Mutating a nanobody against a gammaproteobacterial SH3 domain-containing protein

Target, an SH3 domain-containing protein from Gammaproteobacteria: MKLSLLKLEDKISTPMKILTVIKRHQSNYPHPISFKKGDILSVGRRDEEYEGWLRVTTKDGNEGWAPEQYINVRSRYGIAMENYCAKELDTYVGEQLLVLHELNEWVWVKNSNERCGWVPLKTTK

Starting nanobody (numbered sequentially, not by an antibody scheme): QVQLVESGGGLVQAGDSLRLSCAASGRTDSIEVMGWFRQAPGKERERVASILVAVGLADYADSVKGRFTISRDNAKRTLYLQMNTLKPEDTAVYYCAAKREGEPFYWGQGTQVTVSS

In silico complex, binder last:
């Protein structure tokens, strides 16, 4: 997985943010989608629980949720504006997570094992 | 439900061409991706070619680029795979596949393609 280098450098220029897990998160997506800037995606429904997440299908037929901010939507399809990976992290209560990016009530974080992934903001404090 | 039926497989010699067809029936109105996969003996099933239905955009595995062409007819219920310049390593069972939002892939029964040298 890789965010654009410019986006990572922008995040590094802000104060570090550490969150503590208060509720265990376990991923339901064993094969997370990913796409690269410029990829064409089929665009479906919006998530009803978390605002700003679109259901997308990649050209290989994999399906998942992606932030609307990363997609230029054209009716039933869209063009990826950013590289993206939908990987989530499994967490445990009390775990400390380094916040790299916050979007649409989720955070892209790094854990103590150097693994990155999405975690719902509400499962942290 | 989506039903997929492949046809057009057979035994051919290296360098020959072959055209596979896939007839789709059932709830085809919301298919997002269609494609061809293949599985050689002792190997995992691999994607050969696919189409994003909303835009008609085709994509190909590197091993078949320039030799294979995926297409759909104007009625959009039949998927084709034109296979040119066939090689022995193209020998496999070829499967038609379709993806609807929120559902696992639908698969056809497969059609055998055998390319002899």
């Amino acid at each position: 997985m890789k965010l654009s280098l410019l986006k990572l450098e922008d995040k590094i220029s802000t104060p570090m943010k550490i969150l503590t897990v208060i509720k265990r998160h376990q991923s339901n997506y064993p094969h997370p989608i990913s796409f690269k800037k410029g990829d064409i995606l089929s665009v479906g429904r919006r998530d009803e629980e978390y605002e700003g997440w679109l259901r997308v299908t990649t050209k290989d037929g994999n399906e998942g949720w992606a932030p609307e901010q990363y997609i230029n939507v054209r009716s039933r399809y869209g063009i990826a504006m950013e590289n993206y990976c939908a990987k989530e992290l499994d967490t445990y209560v009390g775990e400390q997570l380094l916040v790299l990016h916050e979007l649409n009530e989720w955070v892209w974080v790094k854990n103590s094992n150097e693994r990155c992934g999405w975690v719902p903001l509400k499962t942290t404090k | 439900q989506v039903q997929l039926v492949e046809s057009g497989g057979g035994l051919v010699q290296a360098g020959d061409s072959l055209r596979l067809s896939c007839a789709a029936s059932g709830r085809t109105d919301s298919i997002e991706v269609m494609g061809w996969f293949r599985q050689a003996p002792g190997k995992e099933r691999e994607r050969v070619a696919s189409i994003l239905v909303a835009v008609g955009l085709a994509d190909y595995a590197d091993s078949v680029k320039g030799r294979f062409t995926i297409s759909r007819d104007n009625a959009k219920r039949t998927l084709y795979l034109q296979m040119n310049t066939l090689k022995p390593e193209d020998t496999a069972v070829y499967y038609c596949a379709a993806k609807r939002e929120g559902e696992p892939f639908y698969w056809g029964q497969g059609t055998q393609v055998t390319v002899s040298s």

All structures and binding outcomes here were computed, and none was measured in an experiment.

The first trial combined V33I, A54E and E103I in the starting nanobody. V33 in CDR1 had rested against target G61, while A54 in CDR2 had only grazed target R76 and Y77, and E103 in CDR3 had brushed target E63. Predicted affinity fell sharply. The variant could not be placed reliably on the target, so the contacts offered no explanation, and no single mutation could be blamed. The starting design remained the current lead.

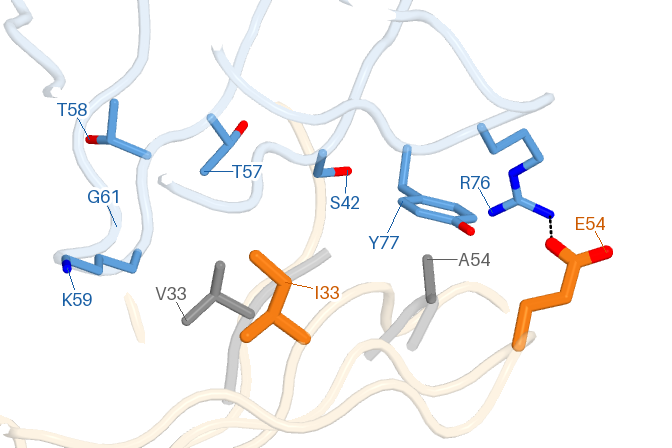
V33I and A54E near target G61, R76 and Y77, with old side chains in gray, new ones in orange and target residues in blue. In every panel, a dashed line is a polar contact in that particular model; the text counts only contacts that most of the models share.

Trial 2 combined A54H, K99T and F105Y. A54 had made little contact, whereas in CDR3 both K99 and F105 had touched target G61, and K99 had formed a salt bridge with target E63. The variant came out far behind in the prediction and was dropped. No dependable binding geometry emerged. Removing the lysine's charge may have contributed, but that change was not tested alone.

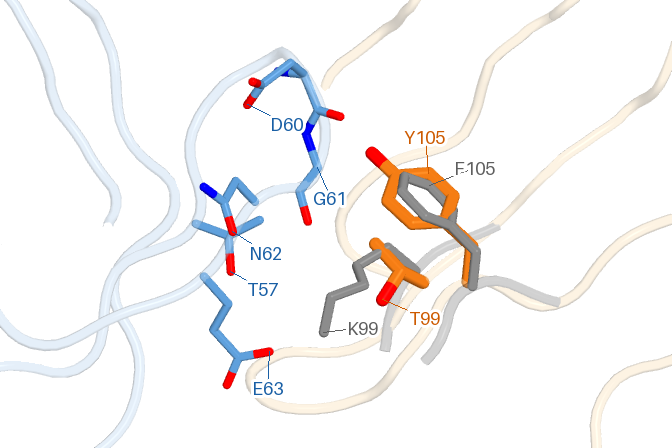
F105Y and K99T, laid onto the earlier design's pose, near target G61 and E63.

Trial 3 made E32V in CDR1, where the glutamate had lain against target S42 and hydrogen-bonded to target T57. Predicted binding was stronger, and this became the current lead. V32 packed against target T57, while nanobody E101 gained contact with target G44 and nanobody F105 eased away from target G61. A compact nonpolar group may have suited the threonine's methyl better than a carboxylate, which is costly to strip of water.

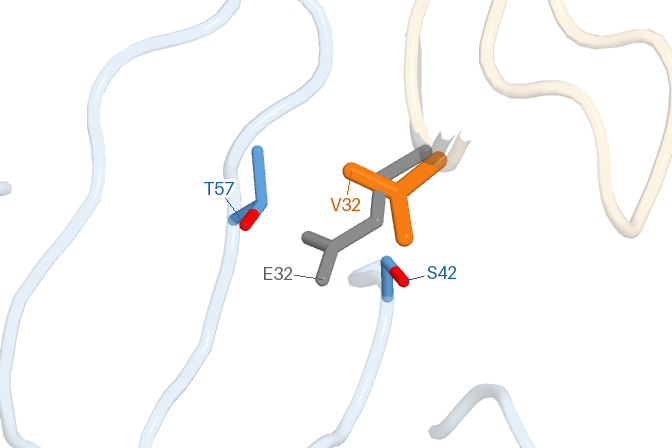
E32V beside target S42 and T57.

Trial 4 tested A54V, at a CDR2 alanine that had no steady target contact in the current lead. Predicted affinity rose, and the mutation was carried forward. V54 reached target S42, R76 and Y77. Nearby, nanobody L52 gained target L41 and S42, although nanobody L57 lost target I40. The larger side chain probably filled space that alanine had left open.

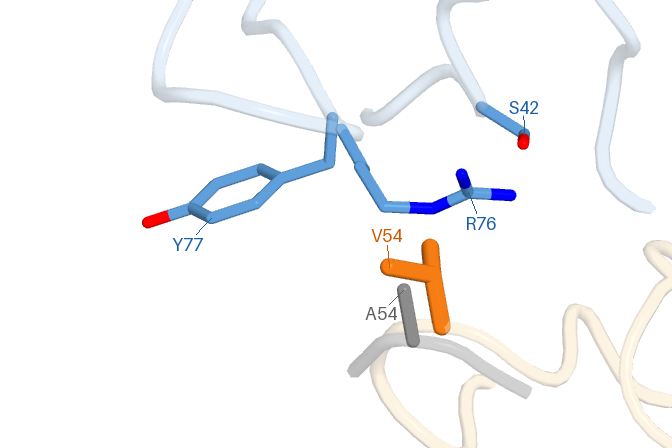
A54V with target S42, R76 and Y77.

Trial 5 introduced G102D in CDR3, where the glycine backbone had hydrogen-bonded to target E63. Predicted binding was essentially unchanged, and the current lead kept its glycine. D102 preserved the backbone bond and formed salt bridges with target R45 and R55, but also sat close to the negative charge of target E63. Attraction and repulsion may have roughly cancelled.

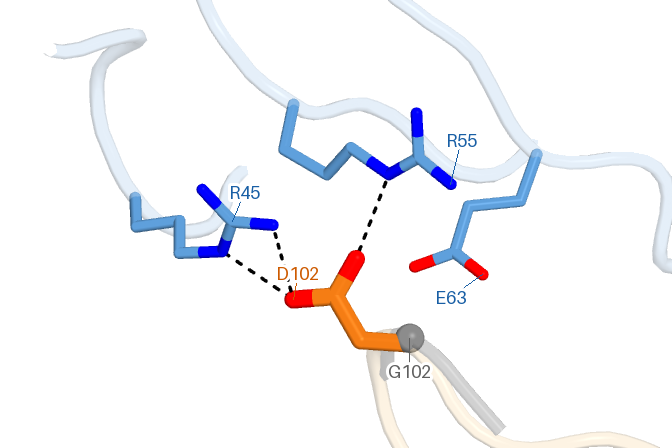
G102D among target R45, R55 and E63.

In trial 6, S50P replaced a CDR2 serine that had hydrogen-bonded to the backbone of target K59. It was predicted to destabilize the complex greatly and was not kept. P50 scarcely reached target K59, and nanobody framework residue R47 lost its contact with target D60. Proline cannot donate a hydrogen bond, and its ring may also have distorted the start of CDR2.

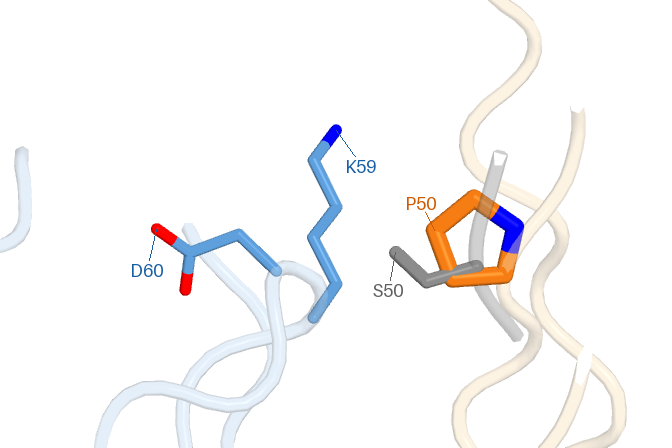
S50P next to target K59 and D60.

Trial 7 made L52I in CDR2, where leucine had spanned target I40, L41, S42 and K59. Predicted binding was much weaker, so leucine stayed. I52 held only target K59, and nanobody V54 lost target S42. The two side chains are equal in size, which suggested that shape mattered: isoleucine branches closer to the backbone and apparently fitted this surface less well.

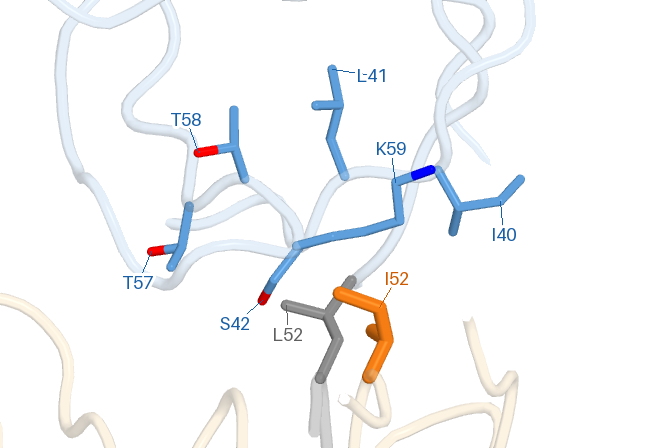
L52I against target I40, L41, S42 and K59.

Trial 8 combined E101W, G102D and F105Y in CDR3. E101 had touched target G44 and R55 and held target R45 by a salt bridge and a hydrogen bond to its backbone, while lying near the like-charged target E63. G102 had made its backbone bond to target E63, and F105 had only skimmed target G61. The variant came out ahead in the prediction, and all three mutations entered the current lead.

W101 spread across target S42, V43, G44, R55, V56, T57 and E63. D102 bridged to target R45 and R55, and Y105 hydrogen-bonded to the backbone of target G61, although nanobody D59 lost its salt bridge to target K59. Plausibly the indole covered the target's strands while the aspartate took over the pairing with arginine, but this trial could not divide the credit.

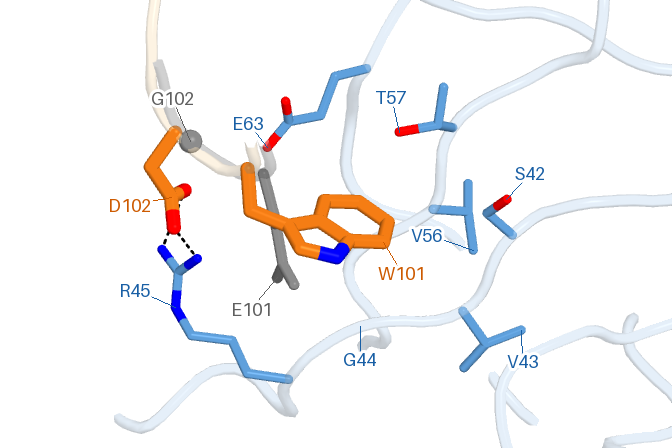
E101W and G102D over target S42, V43, G44, R45, V56, T57 and E63.

Trial 9 tested W101Y, replacing the tryptophan that had covered target S42 to G44, R55 to T57, and E63. Predicted affinity fell steeply, and tryptophan was retained. Y101 hydrogen-bonded to target S42 and the backbone of target V43 and G44, but no longer lay against target R55 to T57 or E63. Nanobody Y105 also lost its bond to target G61. The new polar contacts seemed a poor substitute for the broad indole ring.

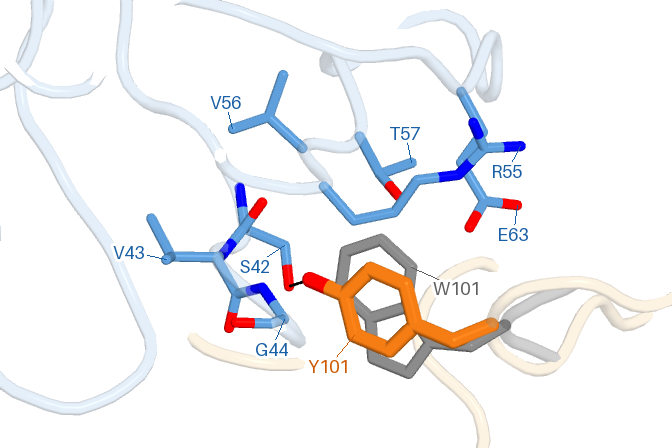
W101Y with target S42 to G44, R55 to T57, and E63.

Trial 10 brought together V32I, L52I and V54A. V32 had touched target T57, L52 had lain on target L41, T58 and K59, and V54 had met target S42, R76 and Y77. The combination came out far behind in the prediction and was discarded. I32 still touched target T57, but I52 reached only target I40, and A54 only target R76. Thinner CDR2 packing was the likely cause, in line with trials 4 and 7, while the effect of V32I remained unknown.

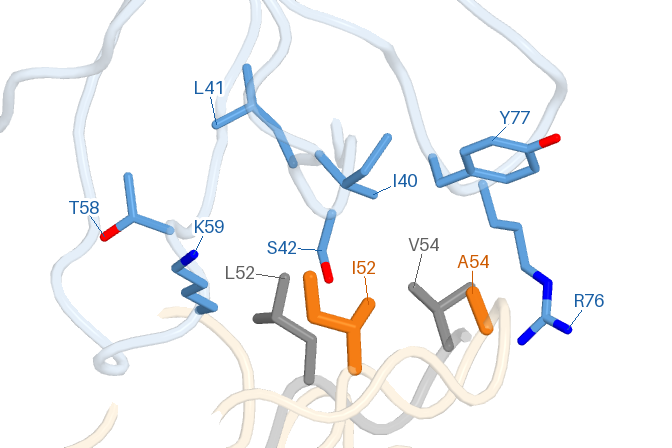
L52I and V54A near target I40, L41, S42, K59, R76 and Y77.

Trial 11 made D59I at a nanobody CDR2 aspartate that had rested against target K59. Predicted binding was far weaker, and the current lead stood. I59 still touched that lysine, but nanobody S50 lost its hydrogen bond to the lysine's backbone, and nanobody V33 and L52 lost target G61 and L41, respectively. An acidic neighbor probably suited the lysine even without a steady salt bridge.

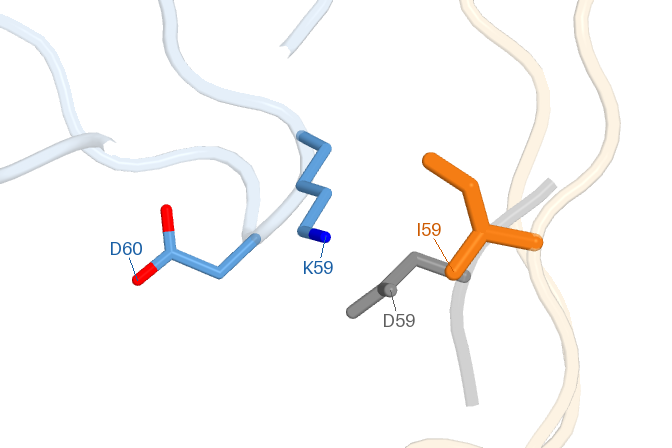
D59I beside target K59 and D60.

Trial 12 tested D102P, where the aspartate had paired with target R45 and R55 and bonded through its backbone to target E63. The mutation was predicted to destabilize the complex severely and was rejected. No trustworthy pose was obtained. Proline removes both the charge and the backbone NH and restricts the loop, any of which could have mattered.

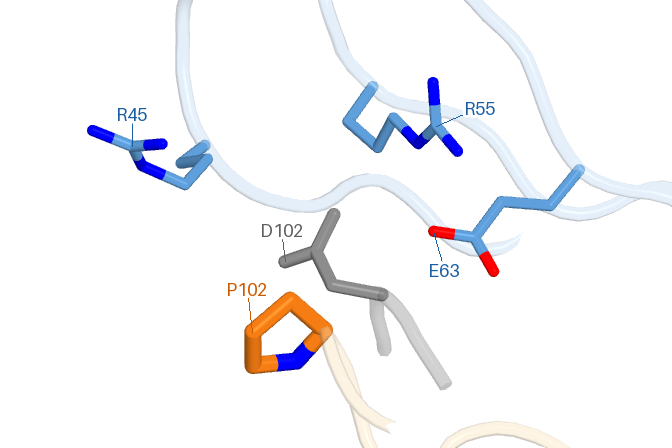
D102P near target R45, R55 and E63.

Trial 13 combined V54I, K99P and W101V. V54 had contacted target S42, R76 and Y77, K99 had paired with target E63, and W101 had covered the strands around target G44 and R55. Predicted affinity fell a long way, leaving the current lead in place. The variant's position was too uncertain to read contacts from. Losing the indole and putting proline into CDR3 were both plausible causes, but could not be separated.

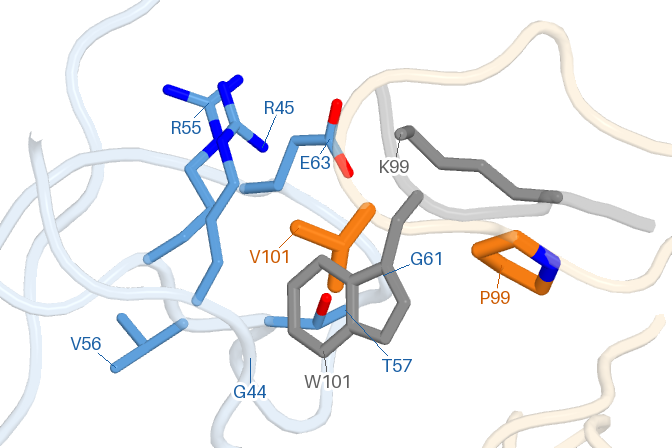
W101V and K99P near target G44, R55, T57, G61 and E63.

In trial 14, D102N put an amide in place of the carboxylate that had bridged to target R45 and R55. Predicted binding was weaker, and aspartate stayed. N102 kept the backbone bond to target E63 but made neither salt bridge. The charge therefore appeared useful here despite adding nothing in trial 5, perhaps because nanobody E101 had then already been paired with target R45.

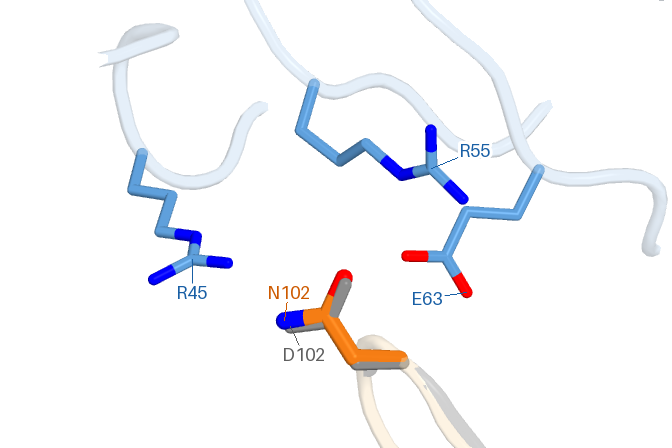
D102N with target R45, R55 and E63.

Trial 15 introduced L52R at the leucine lying on target L41, T58 and K59. In the prediction it came out far behind the current lead and was set aside. No convincing arrangement of the complex was found. A long, positive side chain was presumably ill suited to a partly nonpolar patch beside a lysine.

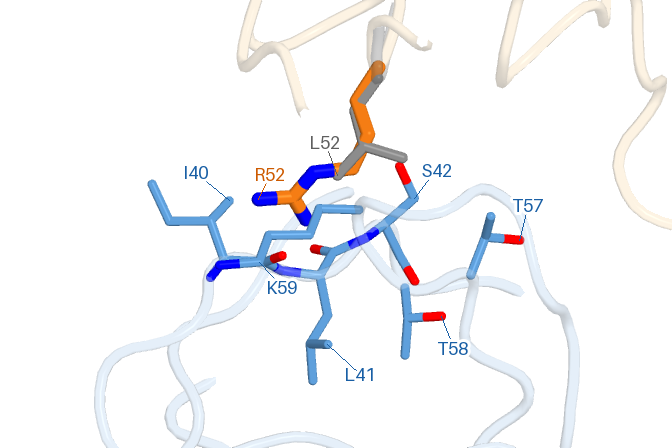
L52R, laid onto the earlier design's pose, near target I40, L41, T58 and K59.

Trial 16 made L57M in CDR2, where leucine had touched target I40. Predicted affinity held about level, and the mutation was not adopted. M57 also touched target I40, and nanobody D59 regained its salt bridge to target K59. Either nonpolar side chain seemed able to supply this contact.

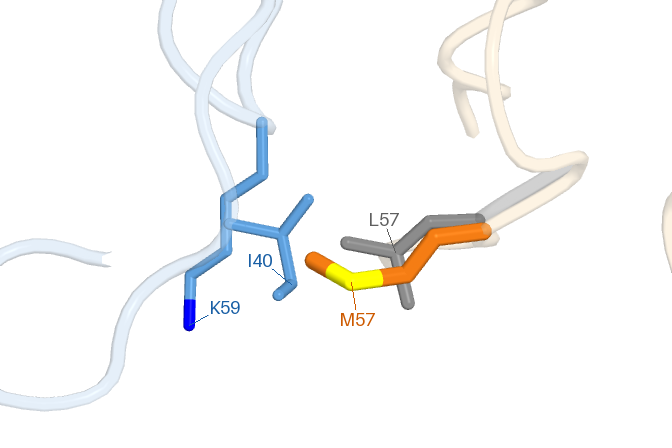
L57M beside target I40 and K59.

Trial 17 tested V33N in CDR1, where valine had sat against target G61. Predicted affinity fell, so valine was kept. N33 still touched target G61, and the salt bridge between nanobody D59 and target K59 returned, so the contacts did not explain the decline. Partly burying a polar amide may have carried a cost.

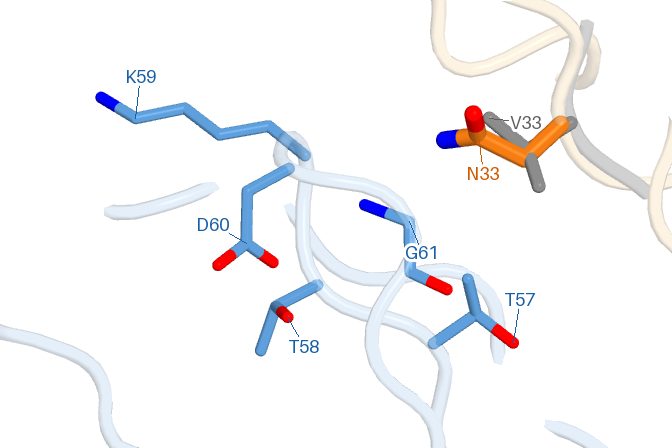
V33N alongside target T57 to G61.

The best design overall came from trial 8 and carried E32V, A54V, E101W, G102D and F105Y. Its predicted binding was much stronger than that of the starting nanobody, and its interface was modelled with moderate confidence.

Final nanobody: QVQLVESGGGLVQAGDSLRLSCAASGRTDSIVVMGWFRQAPGKERERVASILVVVGLADYADSVKGRFTISRDNAKRTLYLQMNTLKPEDTAVYYCAAKRWDEPYYWGQGTQVTVSS

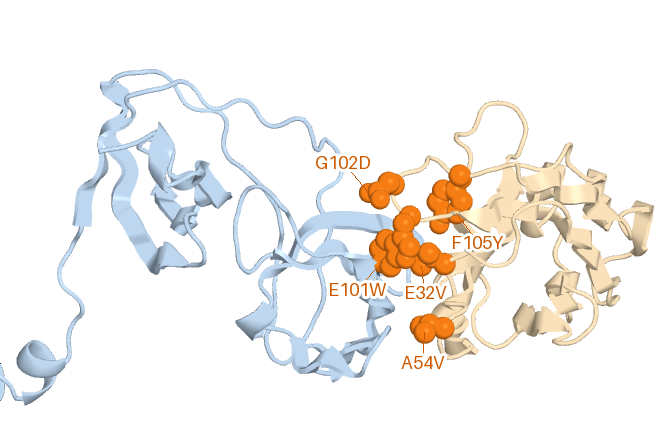
The whole final complex, with the target in pale blue, the nanobody in pale orange and the side chains that differ from the start as orange spheres.

Against this target, the predictions favored well-fitted nonpolar cover of the strands. In the nanobody, that meant tryptophan at 101 across target S42 to G44 and R55 to T57, leucine at 52 on target L41, T58 and K59, valine at 54 against target S42, R76 and Y77, and valine at 32 on target T57. Valine was preferred to asparagine at nanobody position 33, while position 57 accepted leucine or methionine.

Around that core, the predictions favored matched polar partners: nanobody D102 for target R45 and R55, and nanobody S50 and D59 for target K59. Nanobody K99 and Y105 engaged target E63 and G61, respectively, though neither position was tested alone. The changes to avoid, as modelled, were proline at nanobody position 50 or 102, a smaller ring at 101, isoleucine or arginine at 52, and loss of the acid at 59 or, with W101 present, at 102.